Researcher: The target is a ubiquitin-like Atg8 autophagy protein from unclassified Klosneuvirinae: MWKYVFSKNPAPVRNGYEFKMQHSFEKRKEESKKIIEKYQNKVPVIIEKGEASLLPNPVKQKFLLQKDLTIGQYLYIIRKQINIDSTESIFLIVNESYIPPNSATIGEVYDKYADKDGFLYITYSAQQVFG

The starting design is a 94-residue minibinder: GEEEEAERQVRRVERRAERKMRRLVRRARRGEEVSVNKFDQQLFFLVALLKQPDDEDEPGFIIISLRKFRILLRLLAKFERRIEEFERELRRRQ

In silico complex, binder last:
């Protein structure tokens, strides 16, 4: 109860991704299919701010990432986009439940966790301490 | 609405960053010393993420390849010393 009230209520996105709420499944699938057909070595990714996070929103949320990039390399790019201090820890969460290791490639993560609409969905969150 | 206003603000930041970076590049080409504060470093990084001269342009996406990532790392390393210098100067003025 107490943790739920403080960690959940201020955040605007509770049950999924804003991109999915703003765009129909048909449009998202059509767009991802076009990208996947056009680019053999890249995959479409949506990045959003995590639930209940006080971190800044991303400047751009739609990325086309080379499959051989690692999660650690992408995390570095996201850290620079949102301009957080080098001492702050953030984590990438895939599909609302999986925290990939930094050494995993984007291609490996996409193959396992891409949404049915053909996009890979990732959020970033700050390290939280549970009381 | 609020979403349209946020998109306009992002585009404004992108254009400002591009103008600043073009000016810095021109000054560096003339042999002038150039300086970048922390705010300009973030604008520079945003411009580099959004526009890469050697990558395909896909509408609505930011493309990140291993090549772009390596270029971004090199560019940031070039400016890191100058940003630290500016941060030290700001601290002296407390």
């Amino acid at each position: 109860m107490w943790k739920y009230v403080f960690s959940k209520n201020p955040a605007p996105v509770r049950n999924g991704y804003e991109f999915k709420m703003q765009h129909s499944f048909e449009k998202r699938k059509e767009e991802s299919k076009k990208i996947i057909e056009k680019y053999q070595n890249k995959v479409p990714v949506i990045i959003e701010k995590g639930e209940a996070s006080l971190l800044p929103n991303p400047v751009k949320q739609k990325f086309l990432l080379q499959k051989d990039l690692t999660i650690g390399q992408y995390l570095y790019i996201i850290r620079k986009q949102i301009n957080i201090d080098s001492t702050e820890s953030i984590f990438l969460i895939v599909n609302e439940s999986y925290i990939p290791p930094n050494s995993a490639t984007i291609g490996e993560v996409y193959d396992k966790y891409a949404d049915k609409d053909g996009f890979l969905y990732i959020t970033y969150s700050a390290q939280q301490v549970f009381g | 609405g609020e979403e349209e206003e946020a998109e306009r603000q992002v585009r404004r930041v992108e254009r400002r960053a591009e103008r600043k970076m073009r000016r810095l590049v021109r000054r560096a080409r003339r042999g002038e010393e150039v300086s970048v504060n922390k705010f300009d470093q973030q604008l520079f990084f945003l411009v580099a993420l959004l526009k890469q001269p050697d990558d395909e342009d896909e509408p609505g996406f930011i493309i990140i390849s291993l090549r772009k990532f390596r270029i971004l790392l090199r560019l940031l390393a070039k400016f890191e010393r100058r940003i630290e210098e500016f941060e030290r100067e700001l601290r002296r003025r407390q």

How does it sit?

Modeller: Binder residues Ile62 to Ile64 form a strand that pairs with the target's backbone at Lys62, Leu64 and Gln66. Binder Phe61 nestles among target Glu31, Ile35, Pro44 and Phe119, while two binder helices cover the target helix bearing Tyr76, Ile77 and Lys80. These structures and all binding effects are predictions; no binder was made or tested.

Researcher: Does the binder gain or lose affinity with leucine in place of Asp40 and aspartate in place of Glu56?

Modeller: It gains predicted affinity and becomes the baseline, the design to build on and compare against. Position 40 has no lasting contact either way, and Asp56 still meets target Tyr39. Binder Phe44 now reaches target Ile77, Lys80 and Gln81, so the benefit may be indirect.

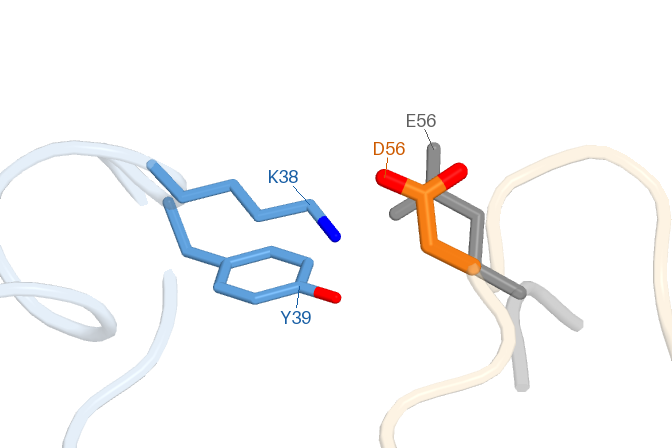
Aspartate (orange) in place of Glu56 (gray), with target Lys38 and Tyr39 (blue). Throughout, dashed lines are the polar contacts of just the one model drawn; some don't hold up in repeat predictions, and the text doesn't count them.

Researcher: Good or bad for binding: lysine in place of Ile62 and threonine in place of Leu72?

Modeller: Very bad, as modelled. Lys62 preserves the strand pairing, but Thr72 loses a faint contact with target Ile77, and the binder's second helix loses contacts with target Val59 and Gln81. Either substitution could be responsible.

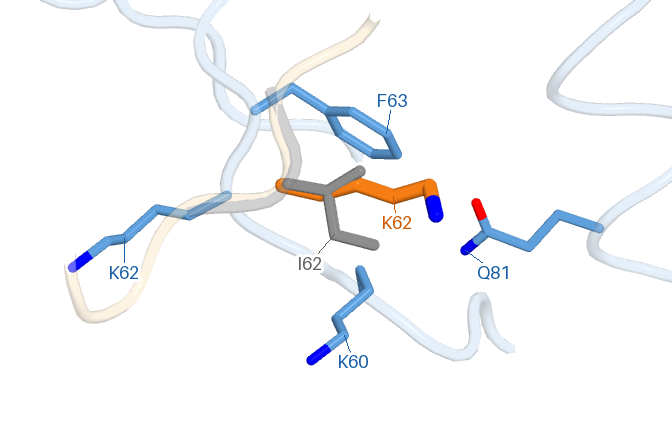
Lysine in place of Ile62, with target Lys60, Lys62, Phe63 and Gln81.

Researcher: Say we put glutamate in place of Phe44 and histidine in place of Ser65. Gain, loss or no real change?

Modeller: A large predicted loss, with no reliable bound arrangement. Phe44 covers target Ile77 in the baseline, and a charge may suit that greasy spot poorly. Ser65 only grazes the target, but its replacement could also matter.

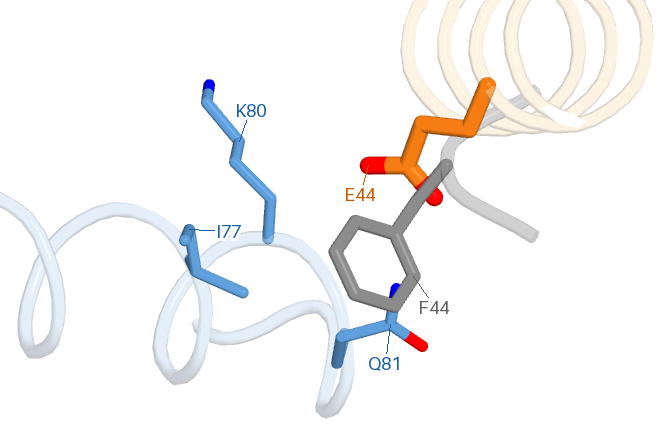
Glutamate in place of Phe44, with target Ile77, Lys80 and Gln81.

Researcher: Is affinity gained or lost with glutamate in place of Ile63 and valine in place of Ile64?

Modeller: Neither; predicted affinity is about the same, so the baseline stays. Glu63 turns packing against target Lys42 into a salt bridge. Val64, smaller but similarly branched, still reaches target Phe63, Leu65, Leu69 and Ile77.

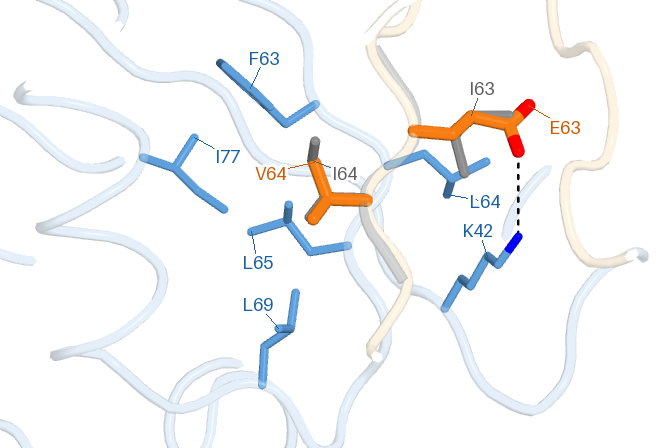
Glutamate in place of Ile63 and valine in place of Ile64, with target Lys42, Phe63, Leu64 and Leu65.

Researcher: Good or bad: histidine in place of Phe45, glutamate in place of Leu66 and glutamine in place of Phe69?

Modeller: Very bad in the prediction, which cannot place the binder with confidence. The original side chains cover target Val59, Leu69, Tyr76 and Ile77 between them. Making all three polar probably sacrifices hydrophobic burial.

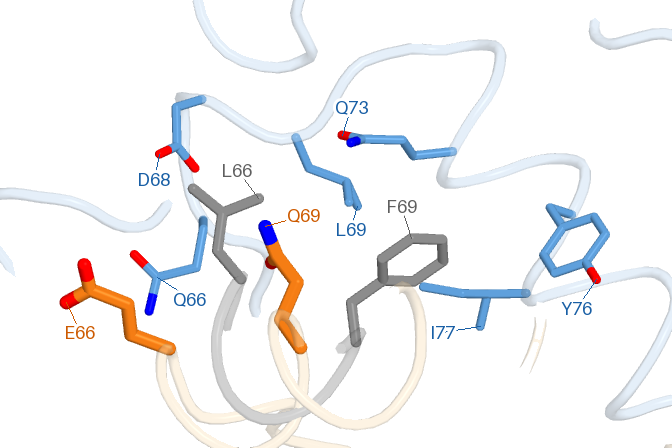
Glutamate in place of Leu66 and glutamine in place of Phe69, with target Gln66, Leu69, Tyr76 and Ile77.

Researcher: Suppose tryptophan goes in place of Gln41 and tyrosine in place of Ser65. Gain, loss or no change?

Modeller: A large computed loss. Gln41's side-chain hydrogen bond to the backbone of target Gln81 is given up, and both replacements add bulk. Crowding is plausible, but there is no trustworthy pose to check.

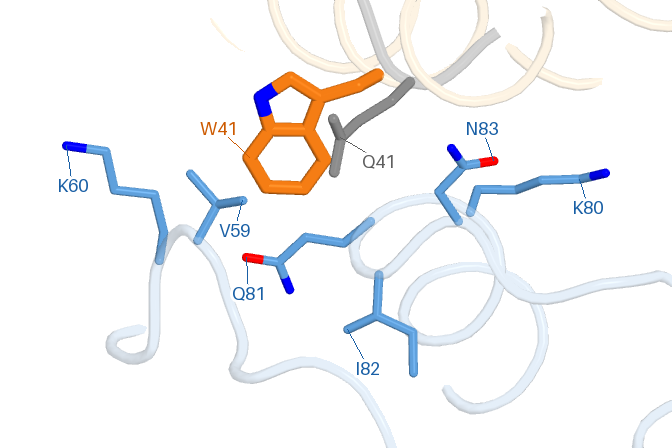
Tryptophan in place of Gln41, overlaid on the baseline pose, with target Val59, Gln81, Ile82 and Asn83.

Researcher: Does affinity rise or fall with phenylalanine in place of Ile62, histidine in place of Leu66 and isoleucine in place of Leu76?

Modeller: It is predicted to fall. Phe62 keeps the strand's contacts, His66 adds a hydrogen bond to target Asp68, and Ile76 touches target Lys80 but no longer Tyr76. These contacts offer no clear explanation.

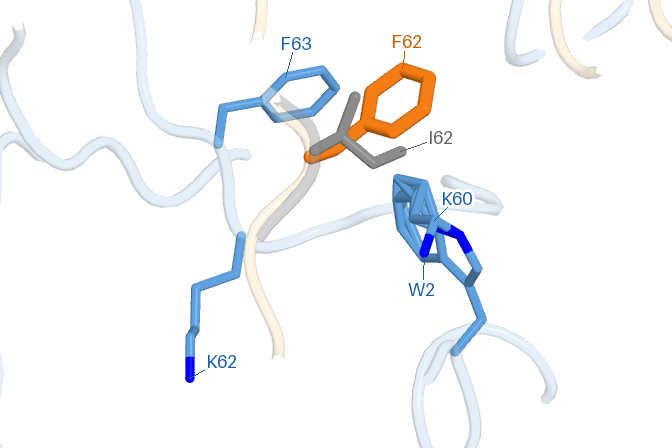
Phenylalanine in place of Ile62, with target Trp2, Lys60, Lys62 and Phe63.

Researcher: Good or bad for binding: leucine in place of Phe45 and serine in place of Asp56?

Modeller: Neither, by prediction, and the baseline stands. Leu45 lets go of target Val59 and Gln81, while Ser56 adds a hydrogen bond to target Tyr39. Either the ring is dispensable or the effects cancel.

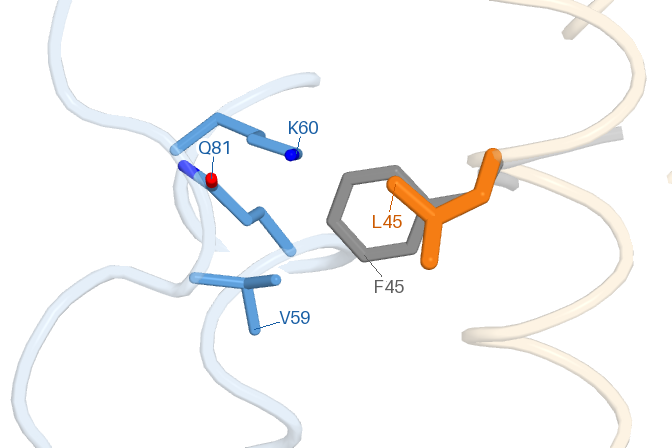
Leucine in place of Phe45, with target Val59, Lys60 and Gln81.

Researcher: Say the next step puts leucine in place of Ile64 and arginine in place of Glu80. Gain, loss or no change?

Modeller: A predicted loss. The leucine branches differently and misses target Leu69. Arg80 replaces a salt bridge to target Lys80 with two neighbouring positive charges. Poorer fit and repulsion may both contribute.

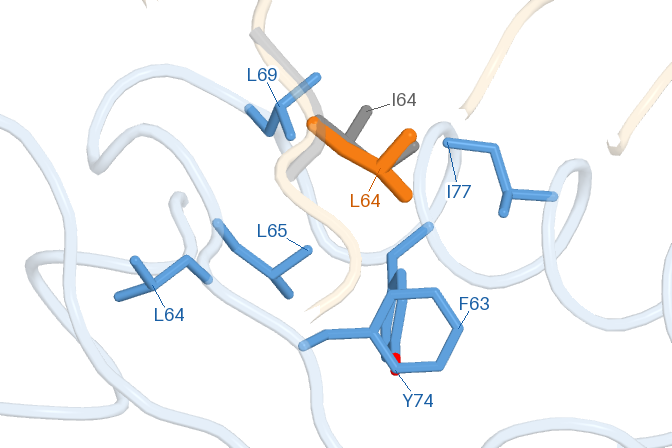
Leucine in place of Ile64, with target Phe63, Leu65, Leu69 and Ile77.

Researcher: Is affinity gained or lost with tryptophan in place of Gln41 and asparagine in place of Phe44?

Modeller: Lost, as modelled. Trp41 lies against target Pro56 and Asn83, and both new residues hydrogen-bond to the target's backbone. That apparently fails to make up for Phe44's packing. Since Trp41 permits a defined pose here, Tyr65 may have contributed to the earlier, larger loss.

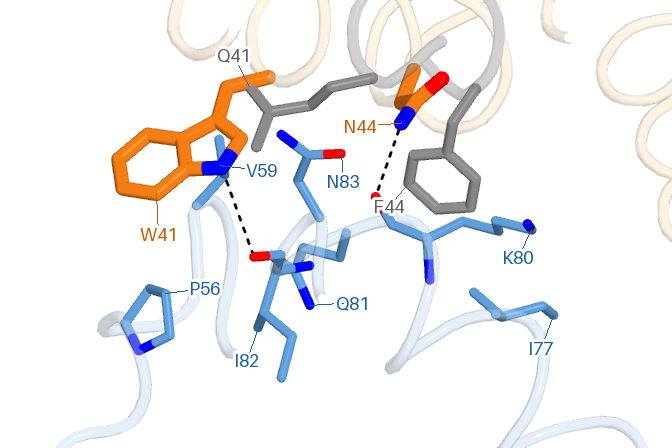
Tryptophan in place of Gln41 and asparagine in place of Phe44, with target Pro56, Ile77, Lys80 and Asn83.

Researcher: Good or bad: tyrosine in place of Phe61 and glutamate in place of Leu73?

Modeller: Good for predicted binding, and both enter the baseline. Tyr61 keeps most of the ring's packing and adds a hydrogen bond to target Glu31, a natural partner for a hydroxyl. Glu73 only skims target Tyr76, where leucine rested. The new bond is a plausible cause, though this step does not isolate it.

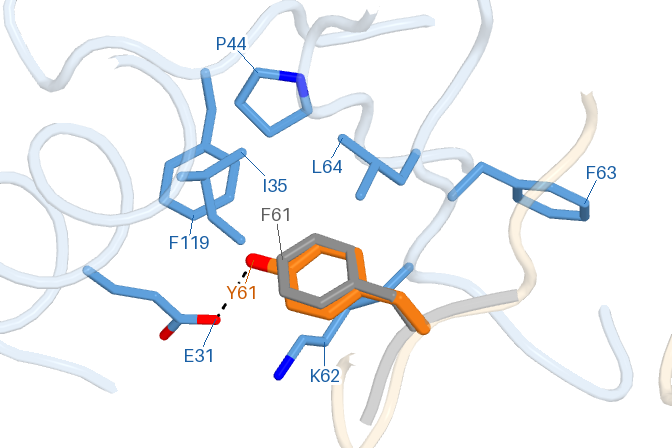
Tyrosine in place of Phe61, with target Glu31, Ile35, Pro44 and Phe119.

Researcher: Say we put alanine in place of Ile64 and valine in place of Glu73. Gain, loss or no change?

Modeller: A loss is expected. Ala64 keeps the backbone hydrogen bonds but loses all of isoleucine's packing, probably leaving a hydrophobic pocket underfilled. Binder Val73 and Leu72 settle against target Tyr76, evidently without compensating.

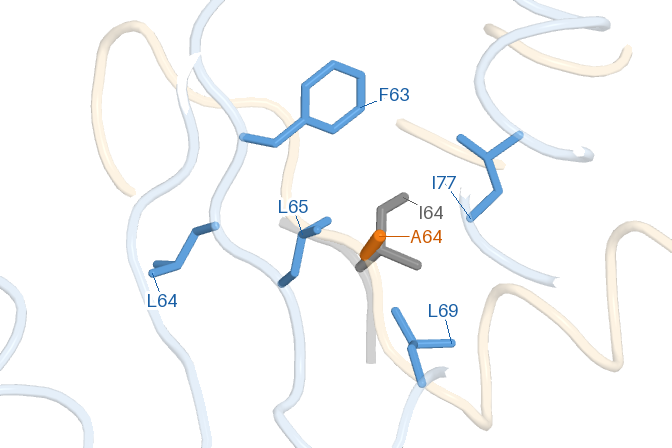
Alanine in place of Ile64, with target Phe63, Leu65, Leu69 and Ile77.

Researcher: Does affinity rise or fall with isoleucine in place of Phe69 and tyrosine in place of Leu76?

Modeller: Computed affinity falls. Ile69 retains target Gln73 and Ile77 but loses Leu69 and Tyr76, suggesting that a ring spans this surface better. The new tyrosine also misses target Tyr76, keeping only Lys80.

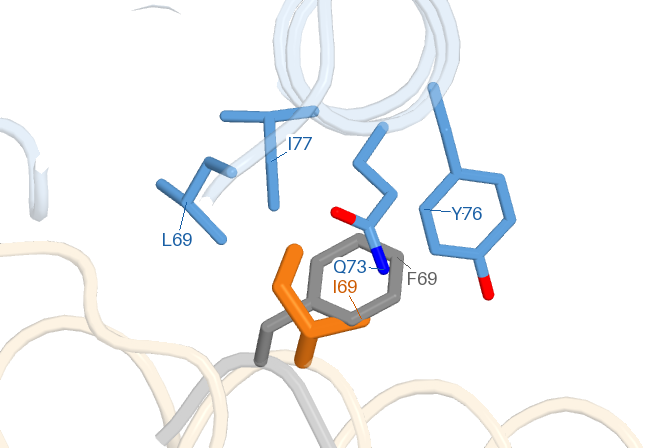
Isoleucine in place of Phe69, with target Leu69, Gln73, Tyr76 and Ile77.

Researcher: Good or bad: valine in place of Ile62, aspartate in place of Ser65 and tyrosine in place of Phe69?

Modeller: Neither, as predicted, so none is kept. Val62 and Tyr69 reproduce their predecessors' contacts, consistent with their similar shapes. Asp65 sits against target Gln66, which serine only brushed.

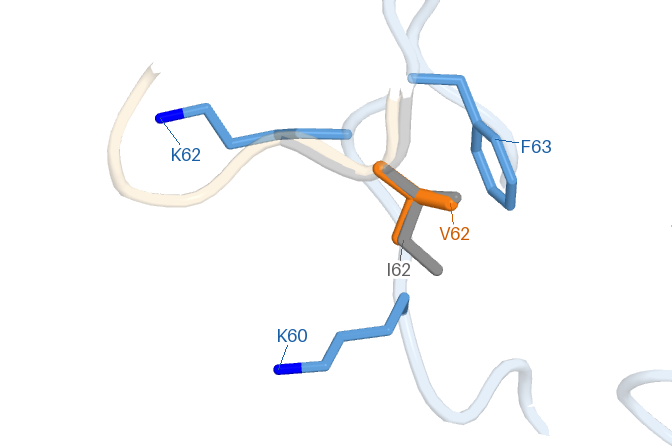
Valine in place of Ile62, with target Lys60, Lys62 and Phe63.

Researcher: Suppose we put tyrosine in place of Phe44, tryptophan in place of Tyr61 and threonine in place of Ile62. Gain, loss or no change?

Modeller: A modelled loss. Tyr44 keeps the same partners, but Trp61 lacks the hydrogen bond to target Glu31, and Thr62 no longer reaches target Lys60. Binder Leu66 loses its packing too, so several causes are possible.

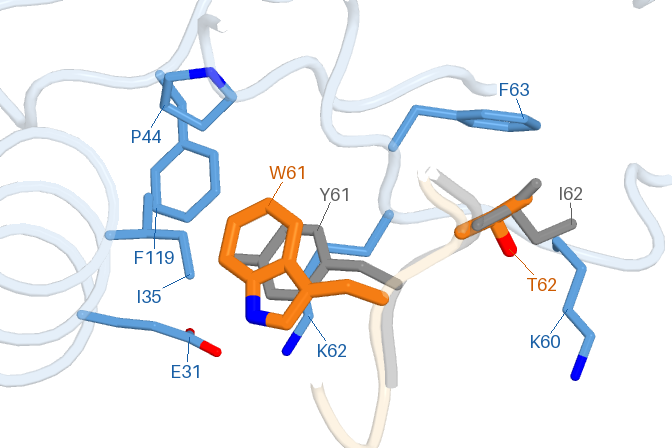
Tryptophan in place of Tyr61 and threonine in place of Ile62, with target Glu31, Ile35, Lys60 and Phe63.

Researcher: Is affinity gained or lost with aspartate in place of Gln52, alanine in place of Leu76 and arginine in place of Ala77?

Modeller: Gained, by prediction, and all three join the baseline. Positions 52 and 77 have no persistent target contact before or after. Ala76 largely withdraws from target Tyr76 and Lys80, while binder Leu72 comes to rest on that tyrosine. A smaller residue may let the helix settle, but the contacts leave the cause uncertain.

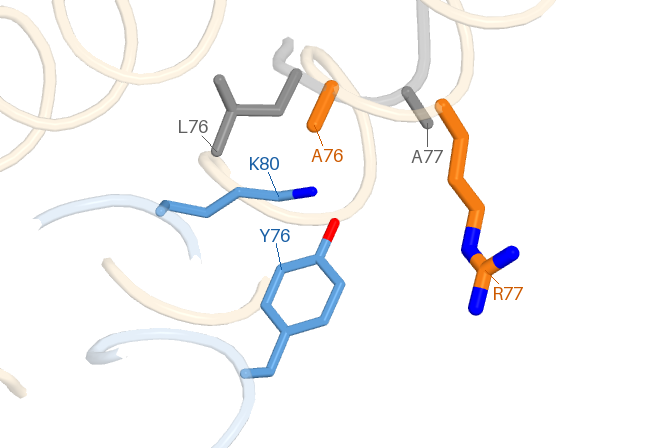
Alanine in place of Leu76 and arginine in place of Ala77, with target Tyr76 and Lys80.

Researcher: Good or bad: phenylalanine in place of Gly60 and valine in place of Ile64?

Modeller: Neither; predicted binding is about the same, and the baseline holds. Phe60, like glycine, hardly meets target Lys62, and Val64 again preserves isoleucine's contacts. The binder's acidic loop gains contacts with target Tyr39 and sheds others.

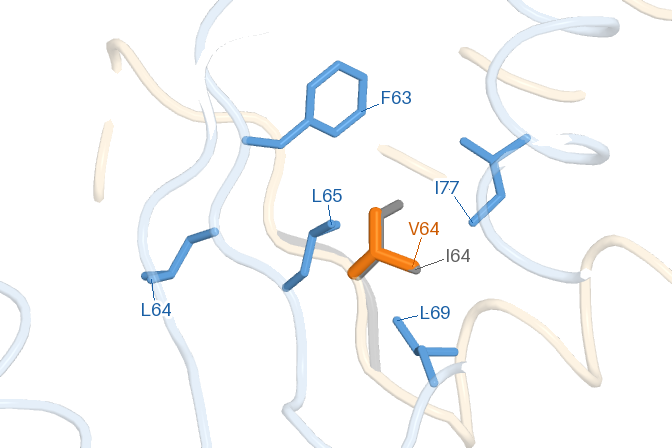
Valine in place of Ile64, with target Phe63, Leu65, Leu69 and Ile77.

Researcher: Which design is best overall?

Modeller: The one carrying Leu40, Asp52, Asp56, Tyr61, Glu73, Ala76 and Arg77. Its interface is confidently modelled, and it is predicted to bind far better than the start: GEEEEAERQVRRVERRAERKMRRLVRRARRGEEVSVNKFLQQLFFLVALLKDPDDDDEPGYIIISLRKFRILERLARKFERRIEEFERELRRRQ

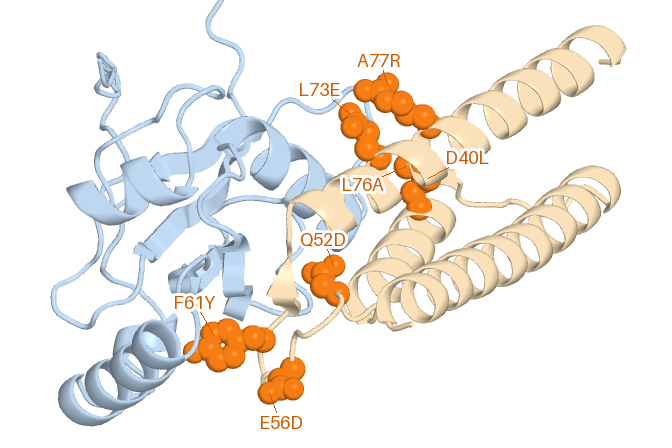
The final complex, with the target pale blue, the binder pale orange and the substituted side chains as orange spheres.

Researcher: What does this target want from a binder?

Modeller: The predictions favor a paired strand with two anchors. Binder position 61 suits an aromatic ring, apparently best as tyrosine bonding to target Glu31. Position 64 suits isoleucine or valine against target Phe63, Leu65, Leu69 and Ile77. Between them, 62 also takes isoleucine or valine, and 63 tolerates glutamate beside target Lys42.

Over the target helix, they favor phenylalanine at binder position 44, phenylalanine or tyrosine at 69, glutamate at 80 facing target Lys80, and possibly a small residue at 76.

They discourage glutamate or asparagine at binder position 44, lysine or threonine at 62, alanine or leucine at 64, rings at 65, polar residues at 66, losing the ring at 69 and positive charge at 80. Each was tried alongside other substitutions, so these preferences remain inferences.